Researcher: The target is a dinitrogenase iron-molybdenum cofactor biosynthesis protein from a Spirochaetota bacterium: MNQQRNGLILAIATDDEKHFIKRHFGDARSYLIYQIDESGWKFLKKVKNNSEEEKMHADPVKARSISEILKEEGVQVLASKVFGPNIKRMIKKFACILVHEETIELGLDNLKLNYSVILERWKQGSERKPLKV

The starting binder is an antibody Fv: VH: EVQLVQSGAEVKKPGSSVKVSCKASGYTYSFLAIHWVRQAPGQSLEWIGYIVLYSDETDYNQKFKNRATLTVDNPTNTAYMELSSLRSEDTAFYYCVNDDDHLRYWGQGTLVTVSS VL: DIQLTQSPSTLSASVGDRVTITCRASESLYDDGDELLTWFQQKPGKAPKLLMYAASNLASGVPSRFSGSGSGTEFTLTISSLQPDDFATYYCQQDLSDYFSFGQGTKVEVK

Predicted structure:
């Protein structure tokens, strides 16, 4: 198997950098980007949610969604307690992982433990389904 | 070829509750969410709420949030909508609708009539 | 909440007419290259049926005389040459949010 094992790039929606939001993934104040594999995770960067500024753009057709912004950052995986029905569009671009932990740190621990199944879900491409871990 | 089949018409008294079922038949259980929508005779469509199949997450139109309960029984592929404290103005056709990509399959509708 | 307003509310037309129905949203329905406006057709006594999605894409089995256009907050549904089967009520629905919002409907009836 010629598979490259570089880990996965993961985004977590948050308002306070400590907890998963309990709202629509796209409504968070910010997104924390991590690299994750079976052995651990590494914080990469924080992306602010600029959707209000994007909506003020004079040409709404040119506004970038949070999905486009995260995809440009190389994100492959989204982890959240809540996705809502809009997950139908997100699963075409990302592996969407439902977590039950309240804190990001505990959620990252669980995501690490489930790395191999998350990787397989990512590999399924546009026909993938959400994964609950 | 996916079909949503709803339970039959109901006649209810004011103050009681109704529970409408919506069973999916056909291929895959690819429904990501089931929405419930009602339509009083001769009126427009009114959204009630949704349930997300994988997480059991629900949300409701504020008008209904204290009276409606949405559930799903994944082993039977059946969604349920319960509406309590019925009033005459709740007389309507009640529909289940899937929300999967661009697909929108509607159940055949269930007439709920609320009368003395 | 996203509100949708259709015009006209009722439209009288004859077979062969070109029919245009407008849907206006209270905010932009654009997301990631898509205009997230859905059209349904409903005939008396029946459930609504998917007609168009993402503003301009025909649902499976829908005749090519139906077309959709628009962007941002303004959308149209056009029937190029009305057929007897097209007398129905048409609803727009926004697909941007988690909830459904519907226009109030446009009834197309025989002149």
């Amino acid at each position: 198997m010629n598979q490259q094992r570089n880990g996965l790039i993961l985004a977590i929606a948050t308002d306070d950098e400590k907890h998963f939001i309990k709202r629509h993934f796209g409504d968070a104040r910010s997104y924390l980007i991590y690299q994750i594999d079976e052995s651990g995770w590494k914080f990469l960067k924080k992306v602010k949610n600029n959707s209000e500024e994007e909506k003020m753009h004079a040409d709404p057709v040119k506004a970038r969604s949070i999905s486009e912004i995260l995809k440009e950052e190389g994100v492959q995986v989204l982890a959240s307690k809540v996705f809502g029905p809009n997950i139908k569009r997100m699963i075409k671009k990302f592996a969407c992982i439902l977590v039950h932990e309240e804190t990001i740190e505990l959620g990252l621990d669980n995501l690490k433990l489930n790395y191999s199944v998350i990787l397989e879900r990512w590999k399924q491409g546009s026909e993938r389904k959400p994964l609950k871990v | 070829e996916v079909q949503l089949v709803q339970s039959g018409a109901e006649v209810k008294k004011p103050g009681s509750s109704v529970k409408v079922s919506c069973k999916a038949s056909g291929y895959t259980y690819s429904f990501l969410a089931i929405h419930w929508v009602r339509q009083a005779p001769g009126q427009s469509l009114e959204w009630i709420g949704y349930i997300v199949l994988y997480s059991d997450e629900t949300d409701y139109n504020q008008k209904f949030k204290n009276r409606a309960t949405l559930t799903v029984d994944n082993p039977t592929n059946t969604a349920y909508m319960e509406l309590s404290s019925l009033r005459s103005e709740d007389t309507a056709f009640y529909y289940c609708v899937n929300d999967d990509d661009h697909l929108r399959y509607w159940g055949q509708g269930t007439l709920v009539t609320v009368s003395s | 909440d996203i509100q949708l307003t259709q015009s006209p509310s009722t439209l009288s037309a004859s077979v062969g007419d070109r029919v245009t129905i407008t849907c206006r949203a209270s905010e932009s329905l654009y997301d990631d290259g898509d205009e997230l406006l859905t059209w349904f057709q409903q005939k008396p006594g029946k459930a609504p049926k998917l007609l168009m999605y993402a503003a301009s894409n025909l649902a499976s089995g829908v005749p090519s005389r139906f077309s959709g256009s628009g962007s941002g907050t303004e959308f149209t549904l056009t029937i190029s040459s009305l057929q007897p089967d097209d007398f129905a009520t048409y609803y727009c629905q926004q697909d941007l949010s988690d909830y459904f919002s519907f226009g109030q409907g446009t009834k197309v009836e025989v002149k």

With each chain numbered sequentially, how does it sit?

Modeller: Every structure and effect on binding here comes from computation rather than experiment. The antibody surrounds the target helix beginning at Pro85. Heavy-chain Ala33, Tyr50 and Val52 rest against that proline, and light-chain Asp98 hydrogen-bonds to target Asn86. Other binder aspartates form salt bridges with target Lys88, Arg89, Lys92 and Lys93. This is the initial baseline.

Researcher: What happens with phenylalanine in place of heavy-chain Leu32 and leucines in place of heavy-chain Asp99 and Asp101?

Modeller: That design is predicted to bind far worse. The aspartates paired with target Lys88 and Lys92, and the original leucine lay against Lys88. Removing those salt bridges may be costly, but the new complex cannot be placed reliably enough to tell.

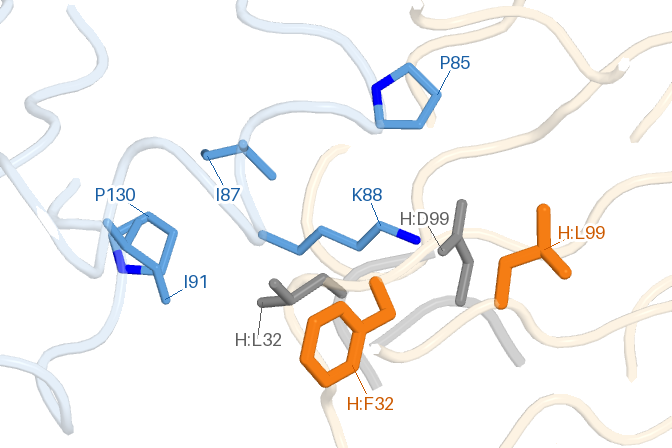
Phenylalanine and leucine in place of heavy-chain Leu32 and Asp99, with old side chains gray, new ones orange, and target residues, including Lys88, blue. These views use one predicted model apiece and draw its polar contacts as dashes; the text goes by what most predictions agree on, which may be fewer bonds.

Researcher: And phenylalanine in place of heavy-chain Tyr54, leucine in place of heavy-chain Asp101 and tyrosine in place of light-chain Leu96?

Modeller: This is favored by the calculation and becomes the baseline. Heavy-chain Tyr54 touched target Pro130; phenylalanine also reaches Ile87, Leu98 and Lys132, a largely nonpolar patch that plausibly suits a ring without a hydroxyl. The leucine trades a salt bridge with target Lys92 for packing against Arg89. Light-chain Tyr96 gains a hydrogen bond to target Lys55 but loses the backbone bond to Arg89. No mutation can be credited alone.

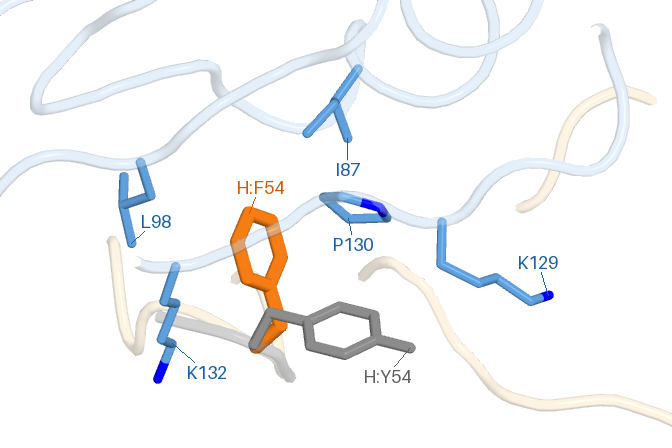
Phenylalanine in place of heavy-chain Tyr54, with target Ile87, Leu98, Pro130 and Lys132.

Researcher: What about arginines in place of heavy-chain Tyr29 and Leu32, glutamate in place of heavy-chain Leu101 and asparagine in place of light-chain Asp95?

Modeller: It is strongly disfavored by the calculation. Glutamate restores a salt bridge to target Lys92, but neutral asparagine forfeits those to Lys88 and Arg89. Neither arginine finds a lasting partner, and added positive charge probably suits this basic helix poorly.

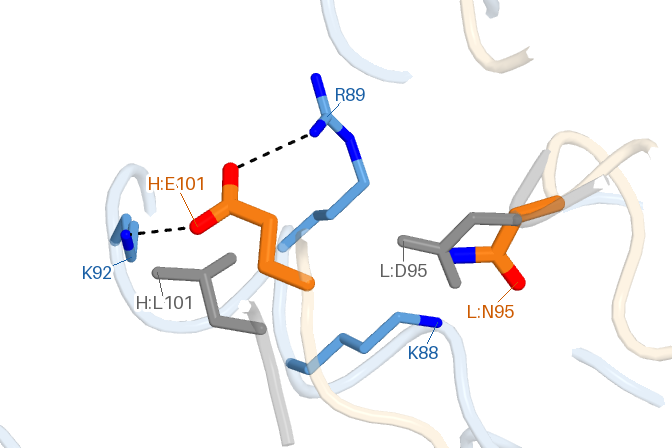
Glutamate in place of heavy-chain Leu101 and asparagine in place of light-chain Asp95, with target Lys88, Arg89 and Lys92.

Researcher: Leucine in place of heavy-chain Ser55, with tyrosine in place of light-chain Asp31?

Modeller: Predicted binding is about the same, so the baseline stays. Leucine meets target Phe83, Leu98 and Pro130, where serine had little contact, and tyrosine swaps a hydrogen bond to target Ser65 for packing there and against Arg89. However, heavy-chain Phe54 loses target Ile87 and Leu98, so gains and losses may cancel.

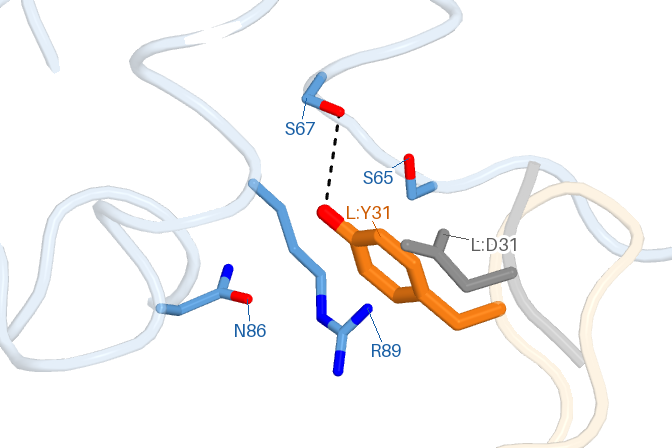
Tyrosine in place of light-chain Asp31, with target Ser65 and Arg89.

Researcher: How about tyrosine in place of heavy-chain Phe31 and leucine in place of heavy-chain Val52?

Modeller: The design is predicted to bind better, and both mutations carry forward. Neither aromatic residue engages the target steadily, and leucine keeps valine's contact with target Gly84 while losing Pro85. Heavy-chain His35 replaces Ala33 against that proline, and light-chain Tyr99 meets target His24. The interface may settle differently, but the contacts give no clear explanation.

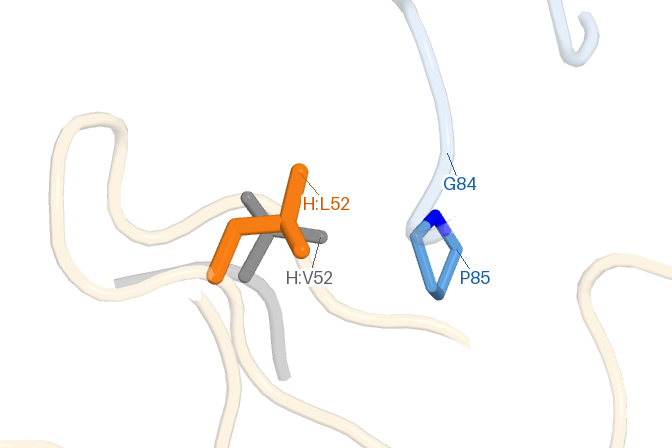
Leucine in place of heavy-chain Val52, with target Gly84 and Pro85.

Researcher: Aspartate in place of heavy-chain Tyr29 and isoleucine in place of heavy-chain Tyr50?

Modeller: Predicted binding is much worse. Heavy-chain Tyr50 hydrogen-bonded to target His24 and covered His24, Gly84 and Pro85; isoleucine, lacking the ring and hydroxyl, keeps only the proline. The aspartate mutation also loses a backbone hydrogen bond to target Lys129, so both may contribute.

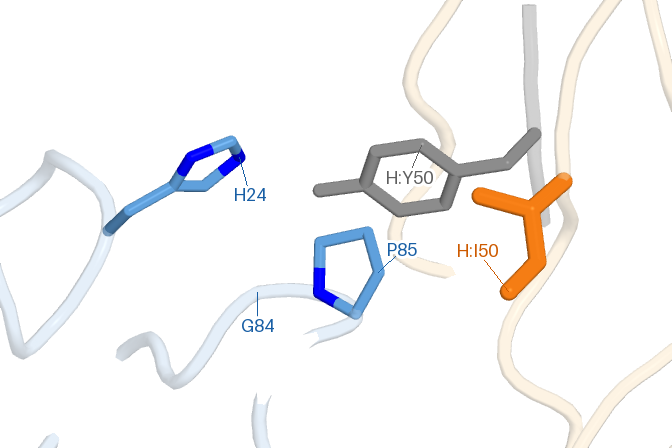
Isoleucine in place of heavy-chain Tyr50, with target His24, Gly84 and Pro85.

Researcher: What of valine in place of light-chain Tyr96 and asparagine in place of light-chain Asp98?

Modeller: The calculation strongly disfavors them. Both original residues hydrogen-bonded to target Asn86, and neither replacement does. Asparagine holds only target His24, letting go of Gly84 and Pro85, which suggests a looser grip on the start of the helix.

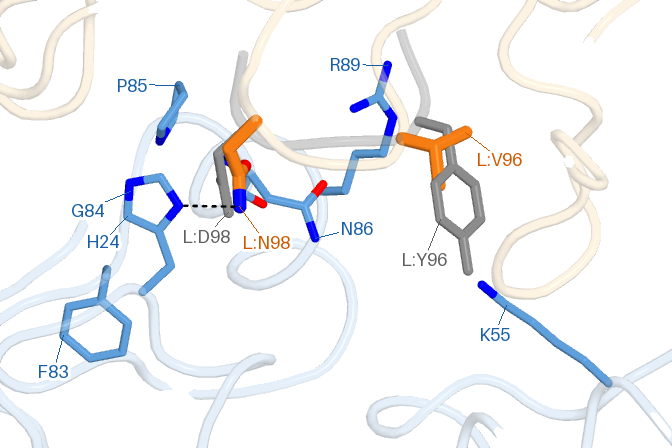
Valine and asparagine in place of light-chain Tyr96 and Asp98, with target His24, Pro85 and Asn86.

Researcher: Glutamate in place of heavy-chain Asp99, lysine in place of heavy-chain Leu101 and threonine in place of light-chain Ser97?

Modeller: This design is predicted to bind far worse. Glutamate keeps the salt bridge to target Lys88, lysine gains one to target Glu127, and threonine, like serine, only grazes target Asn86. The cost may be indirect: light-chain Asp95 loses its salt bridge to target Arg89, although light-chain Asp31 gains one.

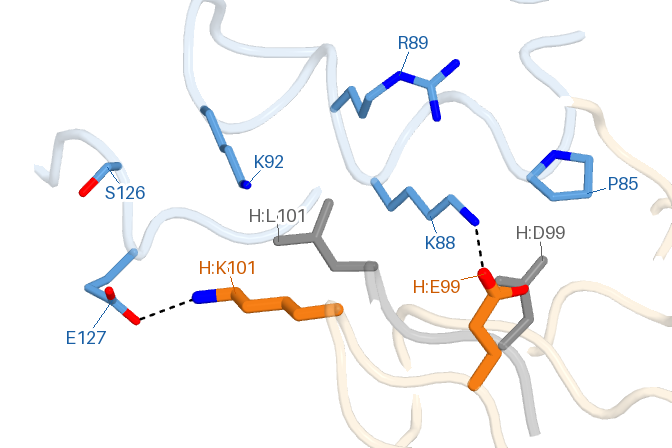
Glutamate and lysine in place of heavy-chain Asp99 and Leu101, with target Lys88, Arg89 and Glu127.

Researcher: And threonine in place of heavy-chain Ser55, with phenylalanine in place of light-chain Tyr30?

Modeller: That pair is disfavored by the calculation. Glancing contacts with target Leu98 and Val61, respectively, become closer packing, while heavy-chain Phe54 loses target Ile87. That loss might matter, but the contacts do not settle it.

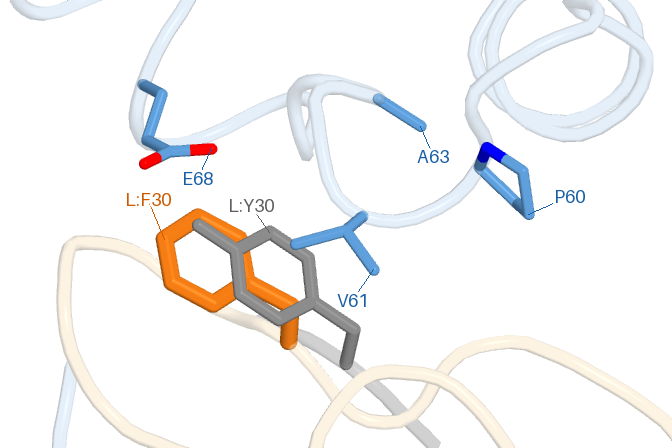
Phenylalanine in place of light-chain Tyr30, with target Val61 and Ala63.

Researcher: Suppose phenylalanine in place of light-chain Tyr30 comes with alanine in place of light-chain Tyr96?

Modeller: It is predicted to bind worse than the baseline. Phenylalanine again settles against target Val61, but alanine loses tyrosine's backbone hydrogen bond to target Asn86. Perhaps the larger side chain helps position that loop.

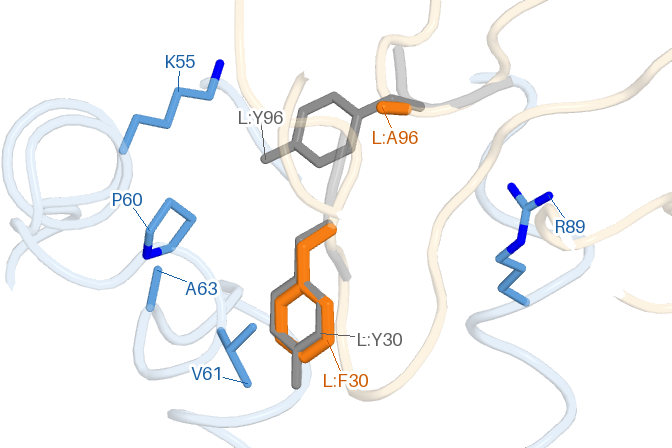
Phenylalanine and alanine in place of light-chain Tyr30 and Tyr96, with target Lys55, Val61 and Arg89.

Researcher: Tryptophan in place of heavy-chain Tyr50 and glutamine in place of light-chain Asp31?

Modeller: They are heavily disfavored by the calculation. Tryptophan still covers target Gly84 and Pro85 but loses the hydrogen bond and packing with His24, suggesting that a ring alone is insufficient. Glutamine removes a like-charge pairing with target Glu68 but gives up aspartate's hydrogen bond to Ser65.

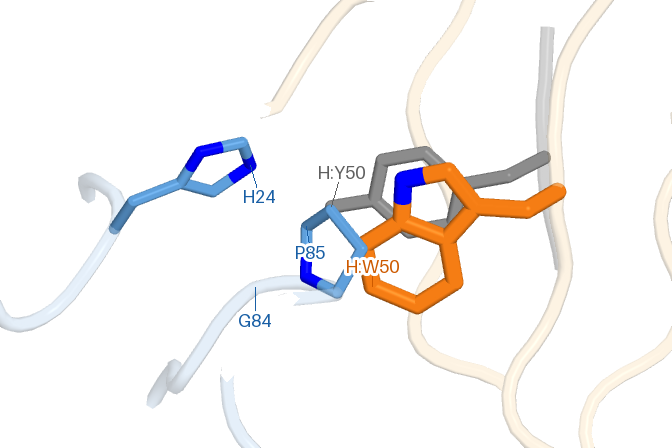
Tryptophan in place of heavy-chain Tyr50, with target His24, Gly84 and Pro85.

Researcher: What about tryptophan in place of heavy-chain Leu101 and phenylalanine in place of light-chain Tyr99?

Modeller: Binding is predicted to be worse. Tryptophan lies against target Arg89 and Lys92, which leucine only brushed in this baseline, but phenylalanine loses tyrosine's contact with target His24. That loss may outweigh the added packing.

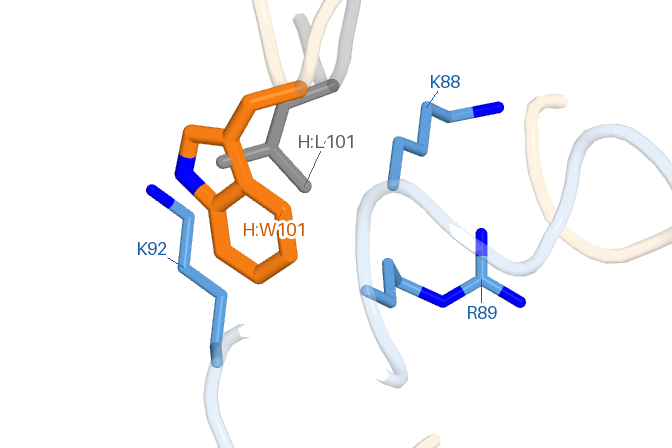
Tryptophan in place of heavy-chain Leu101, with target Lys88, Arg89 and Lys92.

Researcher: Glutamine in place of heavy-chain Glu57, lysines in place of light-chain Asp31 and Gly33, and tryptophan in place of light-chain Phe100?

Modeller: The calculation favors this design, making it the baseline. Glutamine hydrogen-bonds to the target backbone at Lys81 and Phe83 rather than Phe83 and Gly84; its amide can both donate and accept, which may suit exposed backbone. Light-chain Lys31 loses the bond to target Ser65 and exchanges a like-charge neighbour, target Glu68, for another, Arg89. The other mutations make no lasting target contact, and the source of the gain is unresolved.

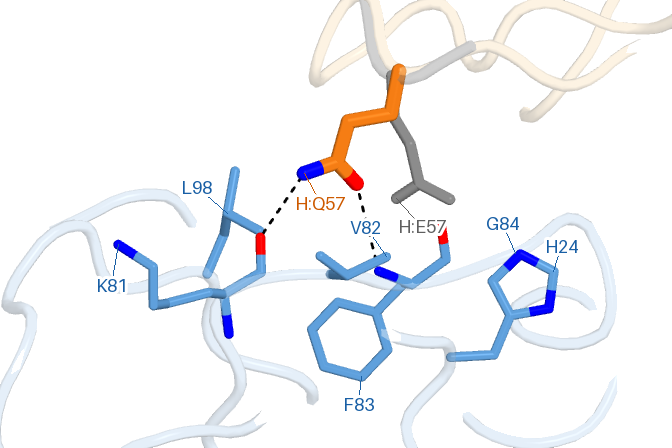
Glutamine in place of heavy-chain Glu57, with target Lys81, Val82, Phe83 and Gly84.

Researcher: Asparagine in place of heavy-chain Leu32, isoleucine in place of heavy-chain Leu101 and asparagine in place of light-chain Asp98?

Modeller: Predicted binding is essentially unchanged, and the baseline stands. Heavy-chain Asn32 loses leucine's packing around target Ile87 and Ile91, while isoleucine keeps target Lys88 and Lys92 but not Arg89. This time light-chain Asn98 retains the hydrogen bonds to target His24 and Asn86, so those bonds may matter more than its charge.

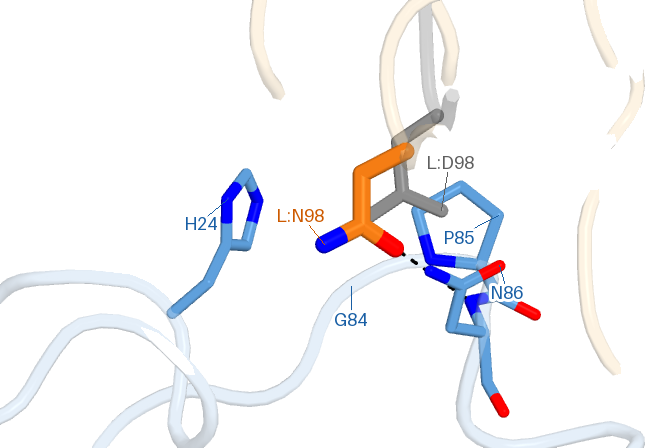
Asparagine in place of light-chain Asp98, with target His24, Gly84, Pro85 and Asn86.

Researcher: Consider lysine in place of heavy-chain Arg104, with phenylalanine, glutamine and phenylalanine in place of light-chain Tyr30, Leu36 and Tyr96, respectively.

Modeller: That design is predicted to bind much worse. Light-chain Phe30, without a hydroxyl, loses the hydrogen bond to target Val61 and shifts to Pro60. Glutamine still touches target Arg89, lysine remains near the like charge of target Lys88, and light-chain Phe96 gains a backbone bond to target Asn86. These changes only partly explain so large a drop.

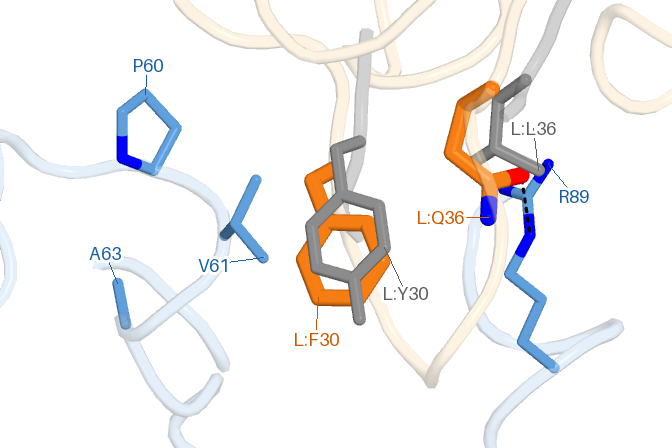
Phenylalanine and glutamine in place of light-chain Tyr30 and Leu36, with target Pro60, Val61 and Arg89.

Researcher: Tyrosine in place of heavy-chain Leu32, alanine in place of heavy-chain Leu101 and leucine in place of light-chain Asp98?

Modeller: It is strongly disfavored by the calculation, with no dependable arrangement to inspect. Both original leucines lay along the target helix. Alanine presumably reaches less of it, and the new leucine cannot reproduce aspartate's hydrogen bonds to target His24 and Asn86.

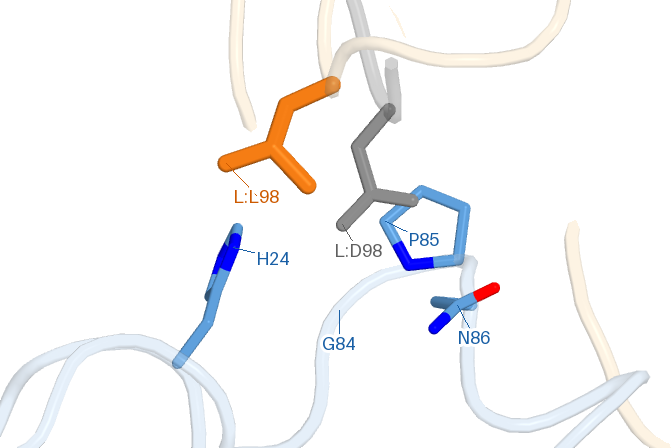
Leucine in place of light-chain Asp98, with target His24, Pro85 and Asn86.

Researcher: Which design is best overall?

Modeller: The baseline that introduced heavy-chain Gln57. It also carries heavy-chain Tyr31, Leu52, Phe54 and Leu101, and light-chain Lys31, Lys33, Tyr96 and Trp100. Its interface is confidently modelled, and it is predicted to bind far better than the start: VH: EVQLVQSGAEVKKPGSSVKVSCKASGYTYSYLAIHWVRQAPGQSLEWIGYILLFSDQTDYNQKFKNRATLTVDNPTNTAYMELSSLRSEDTAFYYCVNDDLHLRYWGQGTLVTVSS VL: DIQLTQSPSTLSASVGDRVTITCRASESLYKDKDELLTWFQQKPGKAPKLLMYAASNLASGVPSRFSGSGSGTEFTLTISSLQPDDFATYYCQQDYSDYWSFGQGTKVEVK

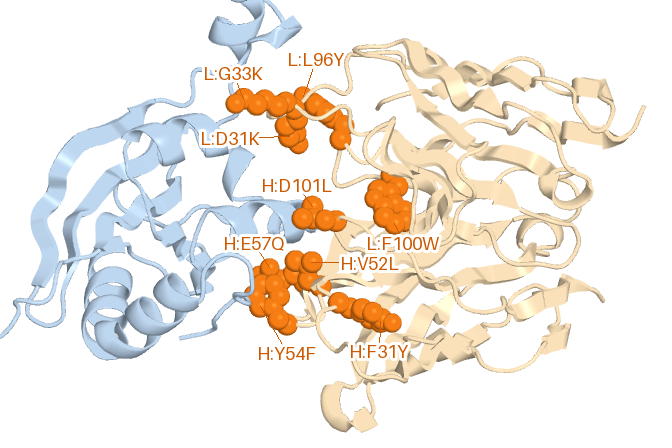
The final complex, with the target pale blue, the binder pale orange and mutated side chains as orange spheres.

Researcher: What does this target want from a binder?

Modeller: The predictions favor aspartates at heavy-chain 99 and light-chain 95, facing target Lys88 and Arg89, with nonpolar packing nearby: heavy-chain Leu101 along the helix, Leu52 over target Gly84, and heavy-chain Phe54 against target Ile87, Leu98 and Pro130. They also favor hydrogen-bonding side chains: heavy-chain Tyr50 at target His24, heavy-chain Gln57 along the target backbone, and light-chain Asp98, or in some settings asparagine, at target Asn86.

Designs that replace heavy-chain Tyr50 or light-chain Tyr30 or Tyr96, or neutralize heavy-chain Asp99 or light-chain Asp95, are consistently disfavored, and extra packing alone does not ensure a predicted gain. Because the mutations come in groups, each positional preference remains an inference.